Substitutions in a minibinder against a Cytophagales tetratricopeptide repeat protein

Target, a tetratricopeptide repeat protein from Cytophagales: MSMKHLDRVKELLNYIEKEPENPFNLYALALEYQYQDKEKASFYFNKLLTEHKDYLATYYHAALFFANEEKLQKADKIFSDGIELAKAQNNLHAKKELENAYLNFQFEND

Starting binder: PTQEERLASAKARLRAFMASQPGSEDFIAELDSFEDPEEMLALGEAFLNYISFAYPSEFIDIILELREIVEERKAQ

Structure prediction before any mutation:
Amino acid sequence: MSMKHLDRVKELLNYIEKEPENPFNLYALALEYQYQDKEKASFYFNKLLTEHKDYLATYYHAALFFANEEKLQKADKIFSDGIELAKAQNNLHAKKELENAYLNFQFEND
Amino acid sequence: PTQEERLASAKARLRAFMASQPGSEDFIAELDSFEDPEEMLALGEAFLNYISFAYPSEFIDIILELREIVEERKAQ
């Protein structure tokens, strides 16, 4: 754990107080914690998935995080939901990235 | 470094990150037209839904620097 990690976490927590409606702060915290504190990462990913369902960036990282935590049914749902959201947003780049990750996830867990 | 130097550096870093992603030409053209960190910040957050997800750490650092510059300007 680096001093940059601690500084980033402190800064993001301050921004959450200032901008509670901005899911970027929750997203960045989830990514910061995903290898450092899996309970906190899970909290922020779940908060994004329930309170900010249209924040597309969540889905790639959350699906991989929960797959790595052996929560395979949850990861599968997050991948499929993310792909449907990318379609709804006409975001072809995100859709392609999610589909590639989902295929790899399915191959590794078939 | 001065705020202006930090802004120029953050813009250059964002530009380089966008250039590393396929199909980013329109984003880069918009970025090149912006002088205000608020416009760059909004564009960067819009770009997040576009980018390859493989390297978010550098992008997050750039966004946080732009936010710090915006906050400093608001305090002036």

None of these binders was made or tested; all structures and binding effects were predicted.

1. The first design had methionine in place of Phe53 and serine in place of Arg67. The binder's loop residue Phe53 had rested on target Tyr60, Ala94 and Glu97, while Arg67, on helix 4, lay against target Tyr15 and Phe24 and bonded to Glu19 and Asn25. Binding was expected to decrease relative to the start. Of those partners, Met53 kept only Tyr60 and Ser67 only Tyr15, so either loss could have mattered.

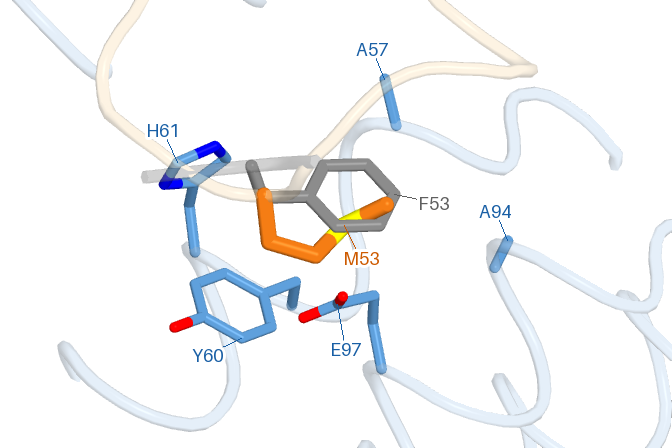
Methionine (orange) in place of Phe53 (gray), with target residues including Tyr60, Ala94 and Glu97 in blue. The close-ups each come from a single predicted structure, whose polar contacts are dashed; the description keeps to bonds found in a majority of the models.

2. Glutamate in place of Ser57 and arginine in place of Glu71 changed residues that had hydrogen-bonded to target Arg8 and paired with target Lys18, respectively. The result was predicted to be on par with the start and was not kept. Both new side chains only grazed the target, suggesting that the original polar contacts added little.

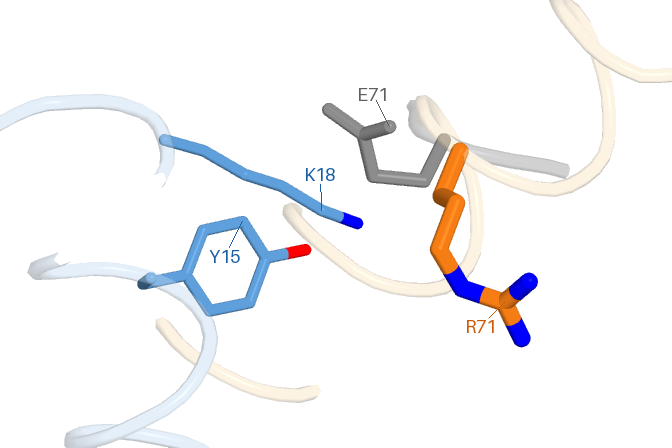
Arginine in place of Glu71, beside target Tyr15 and Lys18.

3. Next came leucine in place of Phe59, which had no lasting target contact, and methionine in place of Arg67, the partner of target Glu19 and Asn25. This was predicted to bind better than the start and became the best design so far. Met67 gave up the polar bonds but stayed against target Tyr15 and Phe24, rings that plausibly suited a flexible nonpolar chain. Leu59 remained off the interface, while binder Asn49 gained hydrogen bonds to the backbone of target Leu56 and Ala57. Neither substitution could be credited alone.

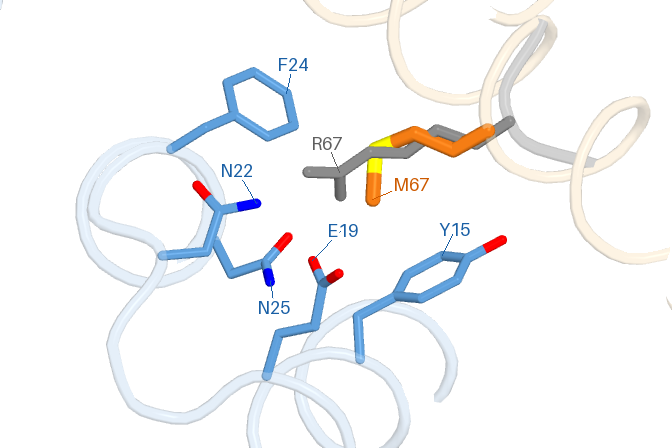
Methionine in place of Arg67, near target Tyr15, Glu19, Phe24 and Asn25.

4. Leucine went in place of both Asp61, which had a salt bridge with target Arg8, and Ile63, which touched target Phe24. Predicted affinity worsened sharply against design 3. The binder could not be placed reliably on the target, leaving no contacts to explain the drop.

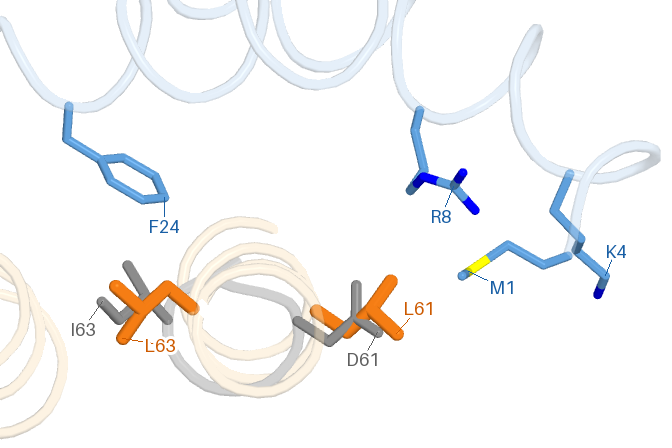
Leucines in place of Asp61 and Ile63, with target Lys4, Arg8 and Phe24.

5. Aspartate in place of Phe53 and glutamate in place of Pro56 put acids where the binder had touched target Tyr60 and Leu31. Binding was expected to stay level with design 3, which was retained. Asp53 only brushed target His61 and Glu56 had no stable partner, so the old packing seemed dispensable here.

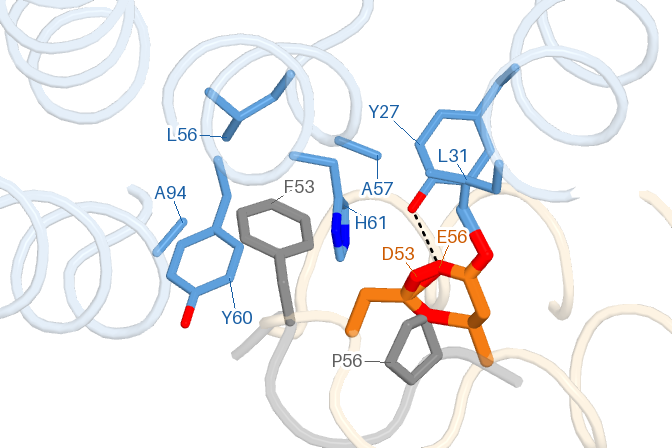
Aspartate in place of Phe53 and glutamate in place of Pro56, near target Leu31, Tyr60 and His61.

6. Methionine in place of Phe53, the neighbor of target Tyr60, was paired with valine in place of Leu64, which had reached target Arg8, Leu12 and Phe24. This was modelled as a poorer binder than design 3. Met53 touched target Tyr60 and Glu97, but Val64 kept only Phe24, hinting that valine was too short.

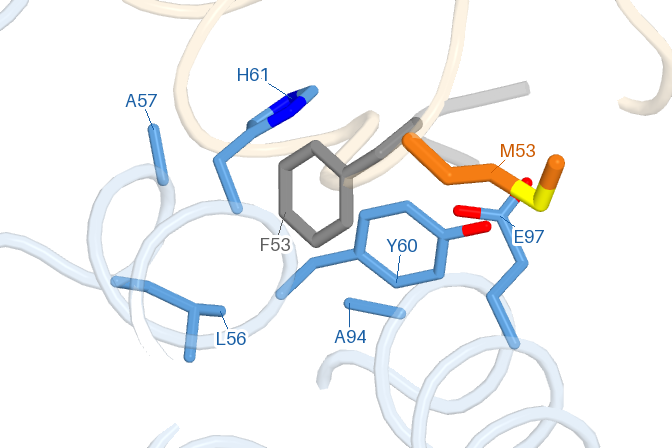
Methionine in place of Phe53, with target Tyr60, His61 and Glu97.

7. Glycine in place of Phe53, on its own, removed the ring that lay on target Tyr60. Relative to design 3, this was predicted to bind better, and it was carried forward. The Gly53 backbone hydrogen-bonded to target Glu97, the binder's Tyr50 backbone bonded to target His93, and binder Ser52 met target Ala94. Less bulk and more flexibility may have let the loop settle closer.

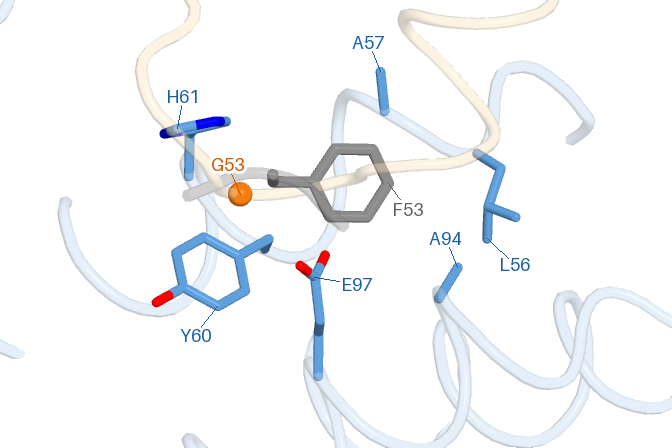
Glycine in place of Phe53, near target Tyr60, Ala94 and Glu97.

8. This design had tryptophan in place of Pro56, which sat against target Leu31 and His61, and glutamine in place of Ser57, by then without a steady partner. Computed affinity fell far below that of design 7. Trp56 kept proline's neighbors and Gln57 found none, but the backbone bond from binder Ser52 to target His61 vanished, and that from binder Tyr50 moved from target His93 to Asn91. Trading a rigid proline for a large ring may have displaced the adjoining loop.

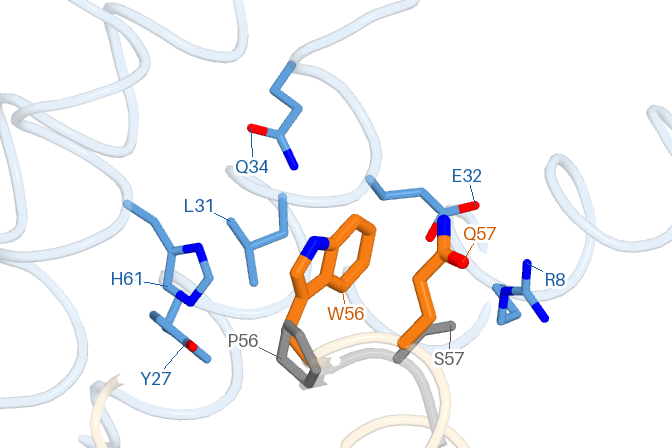
Tryptophan in place of Pro56 and glutamine in place of Ser57, with target Arg8, Leu31 and His61.

9. Valine went in place of Leu48, which lay on target Phe24 and Tyr27 from helix 3, and isoleucine in place of Met67, which covered target Tyr15 and Phe24. Binding was expected to decrease relative to design 7. Val48 kept both partners, but binder Ile67 and Leu64 lost Phe24, so thinner coverage of that ring was a plausible cause.

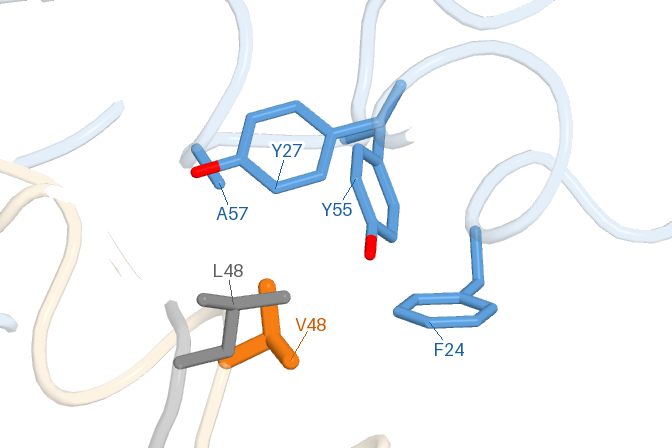
Valine in place of Leu48, beside target Phe24 and Tyr27.

10. Isoleucine in place of Asp61 removed the acid paired with target Lys4 and Arg8, while aspartate in place of Glu68 shortened one lying near target Glu11 and bonded to Tyr15. The binder was predicted to be poorer than design 7. Ile61 hardly reached Arg8, and Asp68 still bonded to Tyr15 and faced Glu11's like charge. A nonpolar, beta-branched residue may have been ill suited to a helix facing basic side chains.

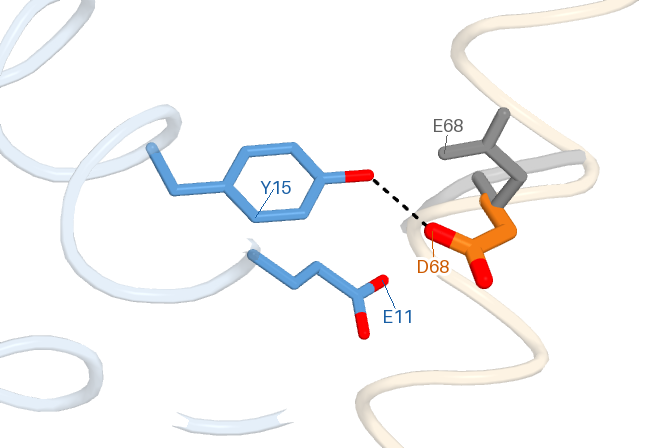
Aspartate in place of Glu68, with target Glu11 and Tyr15.

11. Aspartate in place of Glu45, which had skimmed target Phe24, came with valine in place of Ser52, which touched target Ala94 and bonded through its backbone to His61. This design was predicted to bind better than design 7, and both substitutions were kept. Asp45 hydrogen-bonded to target Tyr55, and Val52 held the backbone bond while nestling among target Leu56, Ala57, Tyr60, Ala94 and Glu97. Filling that largely nonpolar pocket, the new bond, or both could explain the gain.

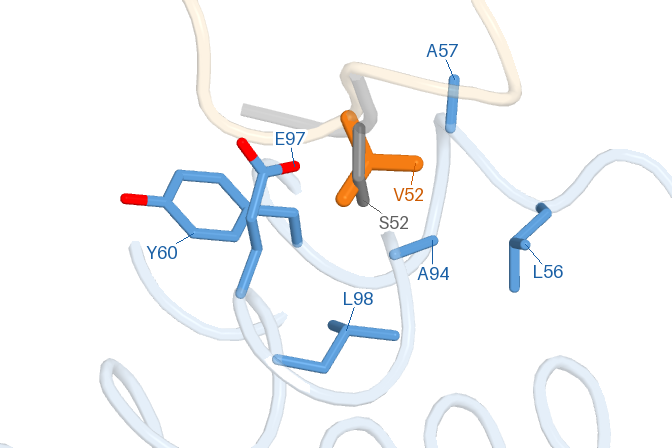
Valine in place of Ser52, among target Leu56, Ala57, Tyr60, Ala94 and Glu97.

12. Tyrosine in place of Val52 enlarged the residue in that pocket, and valine in place of Ile60 trimmed one touching target Arg8, Phe24 and Ala28. Modelled affinity worsened greatly against design 11. Tyr52 reached as far as target Leu98, but binder Tyr50 lost its bond to target His93, and Val60 kept only Phe24. Crowding in the pocket or looser helix packing may have outweighed the added contacts.

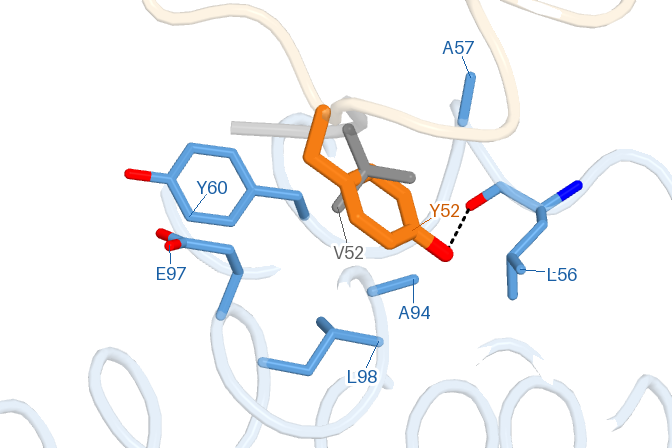
Tyrosine in place of Val52, with target Leu56, Tyr60, Glu97 and Leu98.

13. Aspartate went in place of the binder's Tyr55, a loop residue with no regular target contact, and arginine in place of Glu68, the acid near target Glu11. Binding was expected to increase over design 11, making this the best design so far. Arg68 formed a salt bridge with Glu11, while Asp55 stayed off the interface. Turning repulsion into attraction was the likeliest reason, although neither substitution was tried alone.

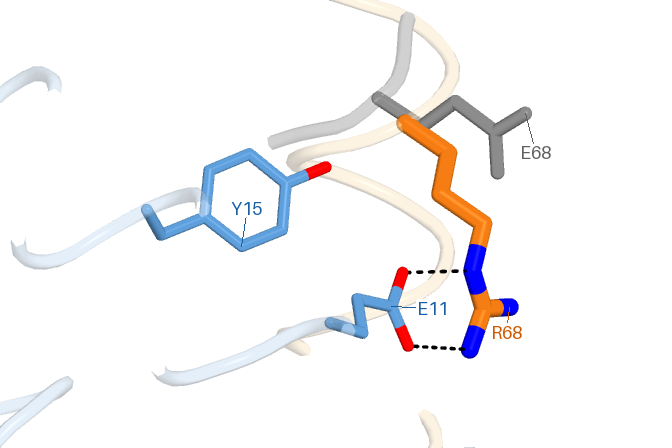
Arginine in place of Glu68, beside target Glu11 and Tyr15.

14. Asparagine in place of Leu48 altered the contact with target Phe24 and Tyr27, and lysine in place of Gly53 added a side chain where the backbone bonded to target Glu97. This was predicted to be a much poorer binder than design 13. Asn48 bonded to target Tyr55 but lost Phe24. Lys53 lay against target Tyr60 and Glu97 without the backbone bond, and binder Val52 lost target Leu56 and Ala57. Both nonpolar patches appeared to suffer.

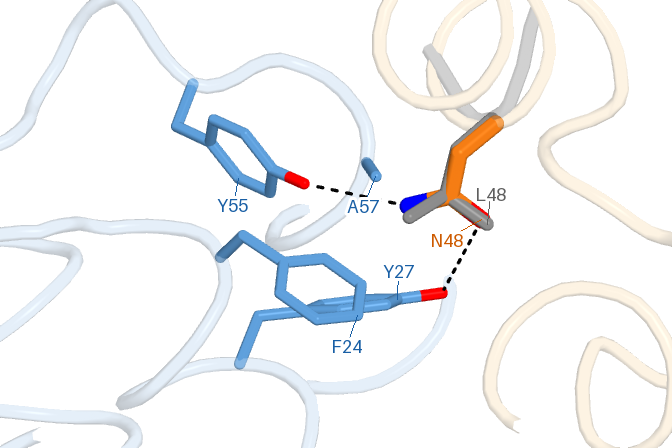
Asparagine in place of Leu48, near target Phe24, Tyr27 and Tyr55.

15. Aspartate in place of Glu35, in a loop without steady target contact, accompanied lysine in place of Met67, which rested on target Tyr15 and Phe24. This was expected to bind about the same as design 13 and was not adopted. Lys67 kept both rings and added bonds to target Glu19 and Asn25, while Asp35 gained no partner. The cost of stripping water from the charges may have offset those bonds.

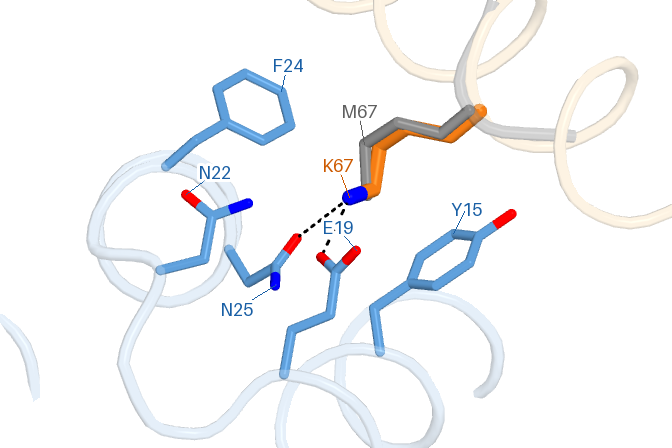
Lysine in place of Met67, with target Tyr15, Glu19, Phe24 and Asn25.

16. Tyrosine went in place of Asp61, the partner of target Lys4 and Arg8, and isoleucine in place of Met67, over target Tyr15 and Phe24. Predicted affinity worsened relative to design 13. Tyr61 leaned on Arg8 without the salt bridges, and Ile67 touched both rings. Bulk at 61 or branching at 67 might have been responsible, but the contacts did not settle which.

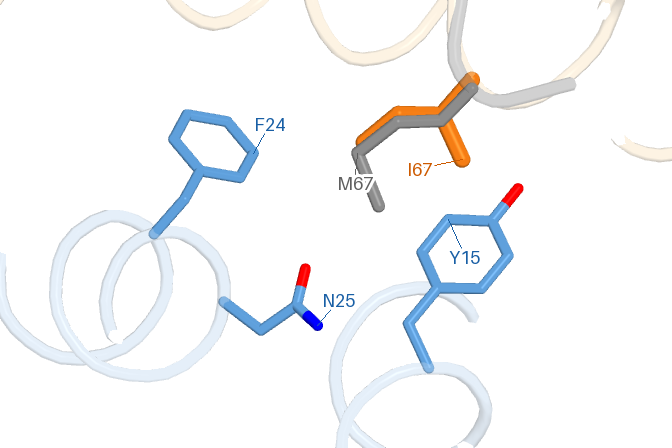
Isoleucine in place of Met67, near target Tyr15, Phe24 and Asn25.

17. Glutamine in place of Asp61, alone, neutralized the partner of target Lys4 and Arg8. Binding was expected to stay level with design 13, which was retained. Gln61 made no lasting contact, and binder Leu64 lost Arg8. The salt bridges thus seemed dispensable, so the drops in designs 4, 10 and 16 more likely came from hydrophobic residues at 61 or from the accompanying substitutions.

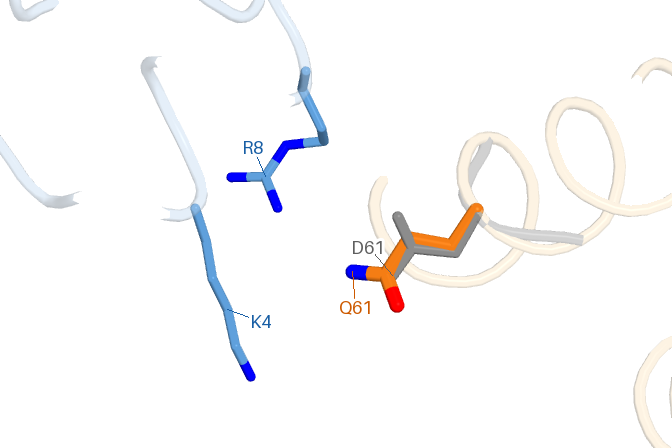
Glutamine in place of Asp61, beside target Lys4 and Arg8.

18. Tryptophan in place of Gly53, whose backbone bonded to target Glu97, came with asparagine in place of Leu64, which lay against target Arg8, Tyr15 and Phe24. The binder was predicted to be far poorer than design 13. The Trp53 backbone bonded to target His61 instead, binder Val52 also lost its bond to Glu97, and Asn64 only grazed target Leu12 and Phe24. A shifted loop and lost nonpolar packing could both have contributed.

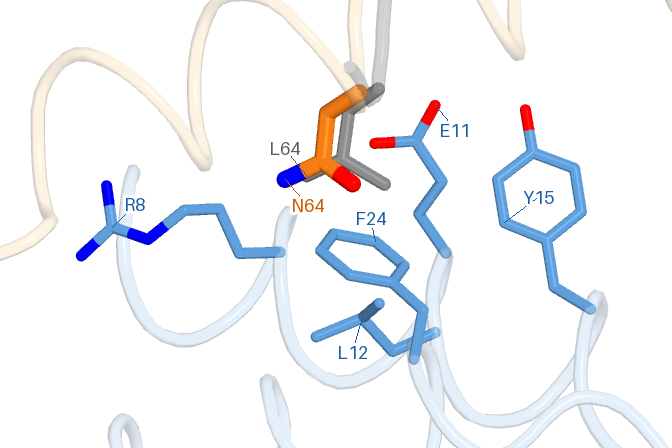
Asparagine in place of Leu64, with target Arg8, Leu12, Tyr15 and Phe24.

Design 13 ranked best overall, with a confidently modelled interface and far better predicted binding than the start. It carried Asp45, Val52, Gly53, Asp55, Leu59, Met67 and Arg68 from designs 3, 7, 11 and 13.

Final binder: PTQEERLASAKARLRAFMASQPGSEDFIAELDSFEDPEEMLALGDAFLNYIVGADPSELIDIILELMRIVEERKAQ

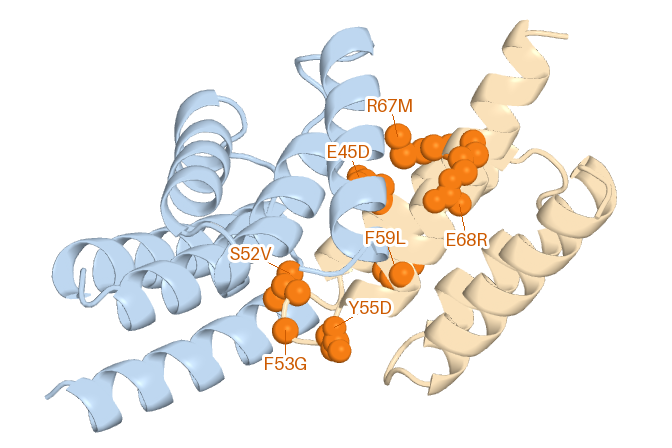
The final complex, with the target pale blue, the binder pale orange and side chains that differ from the start as orange spheres.

The predictions favored nonpolar cover for target Phe24 and nearby Tyr15 and Tyr27, supplied by binder Leu48, Ile60, Ile63, Leu64 and a long, flexible residue at 67, either methionine or lysine. In the binder's loop, they favored a compact valine at 52 for the pocket around target Ala57 and Ala94, followed by glycine at 53, the only predicted gain traced to a single substitution. Favored polar contacts ran from binder Asp45 to target Tyr55, from Asn49 to the target backbone and from Arg68 to target Glu11, while binder position 61 accepted aspartate or glutamine.

The predictions argued against shorter or polar residues at binder positions 48 and 64, valine at 60, serine or isoleucine at 67, hydrophobic residues at 61, and bulky ones at 52, 53 or 56. Each of those cautions came from paired substitutions, so the blame at any one position remained an inference.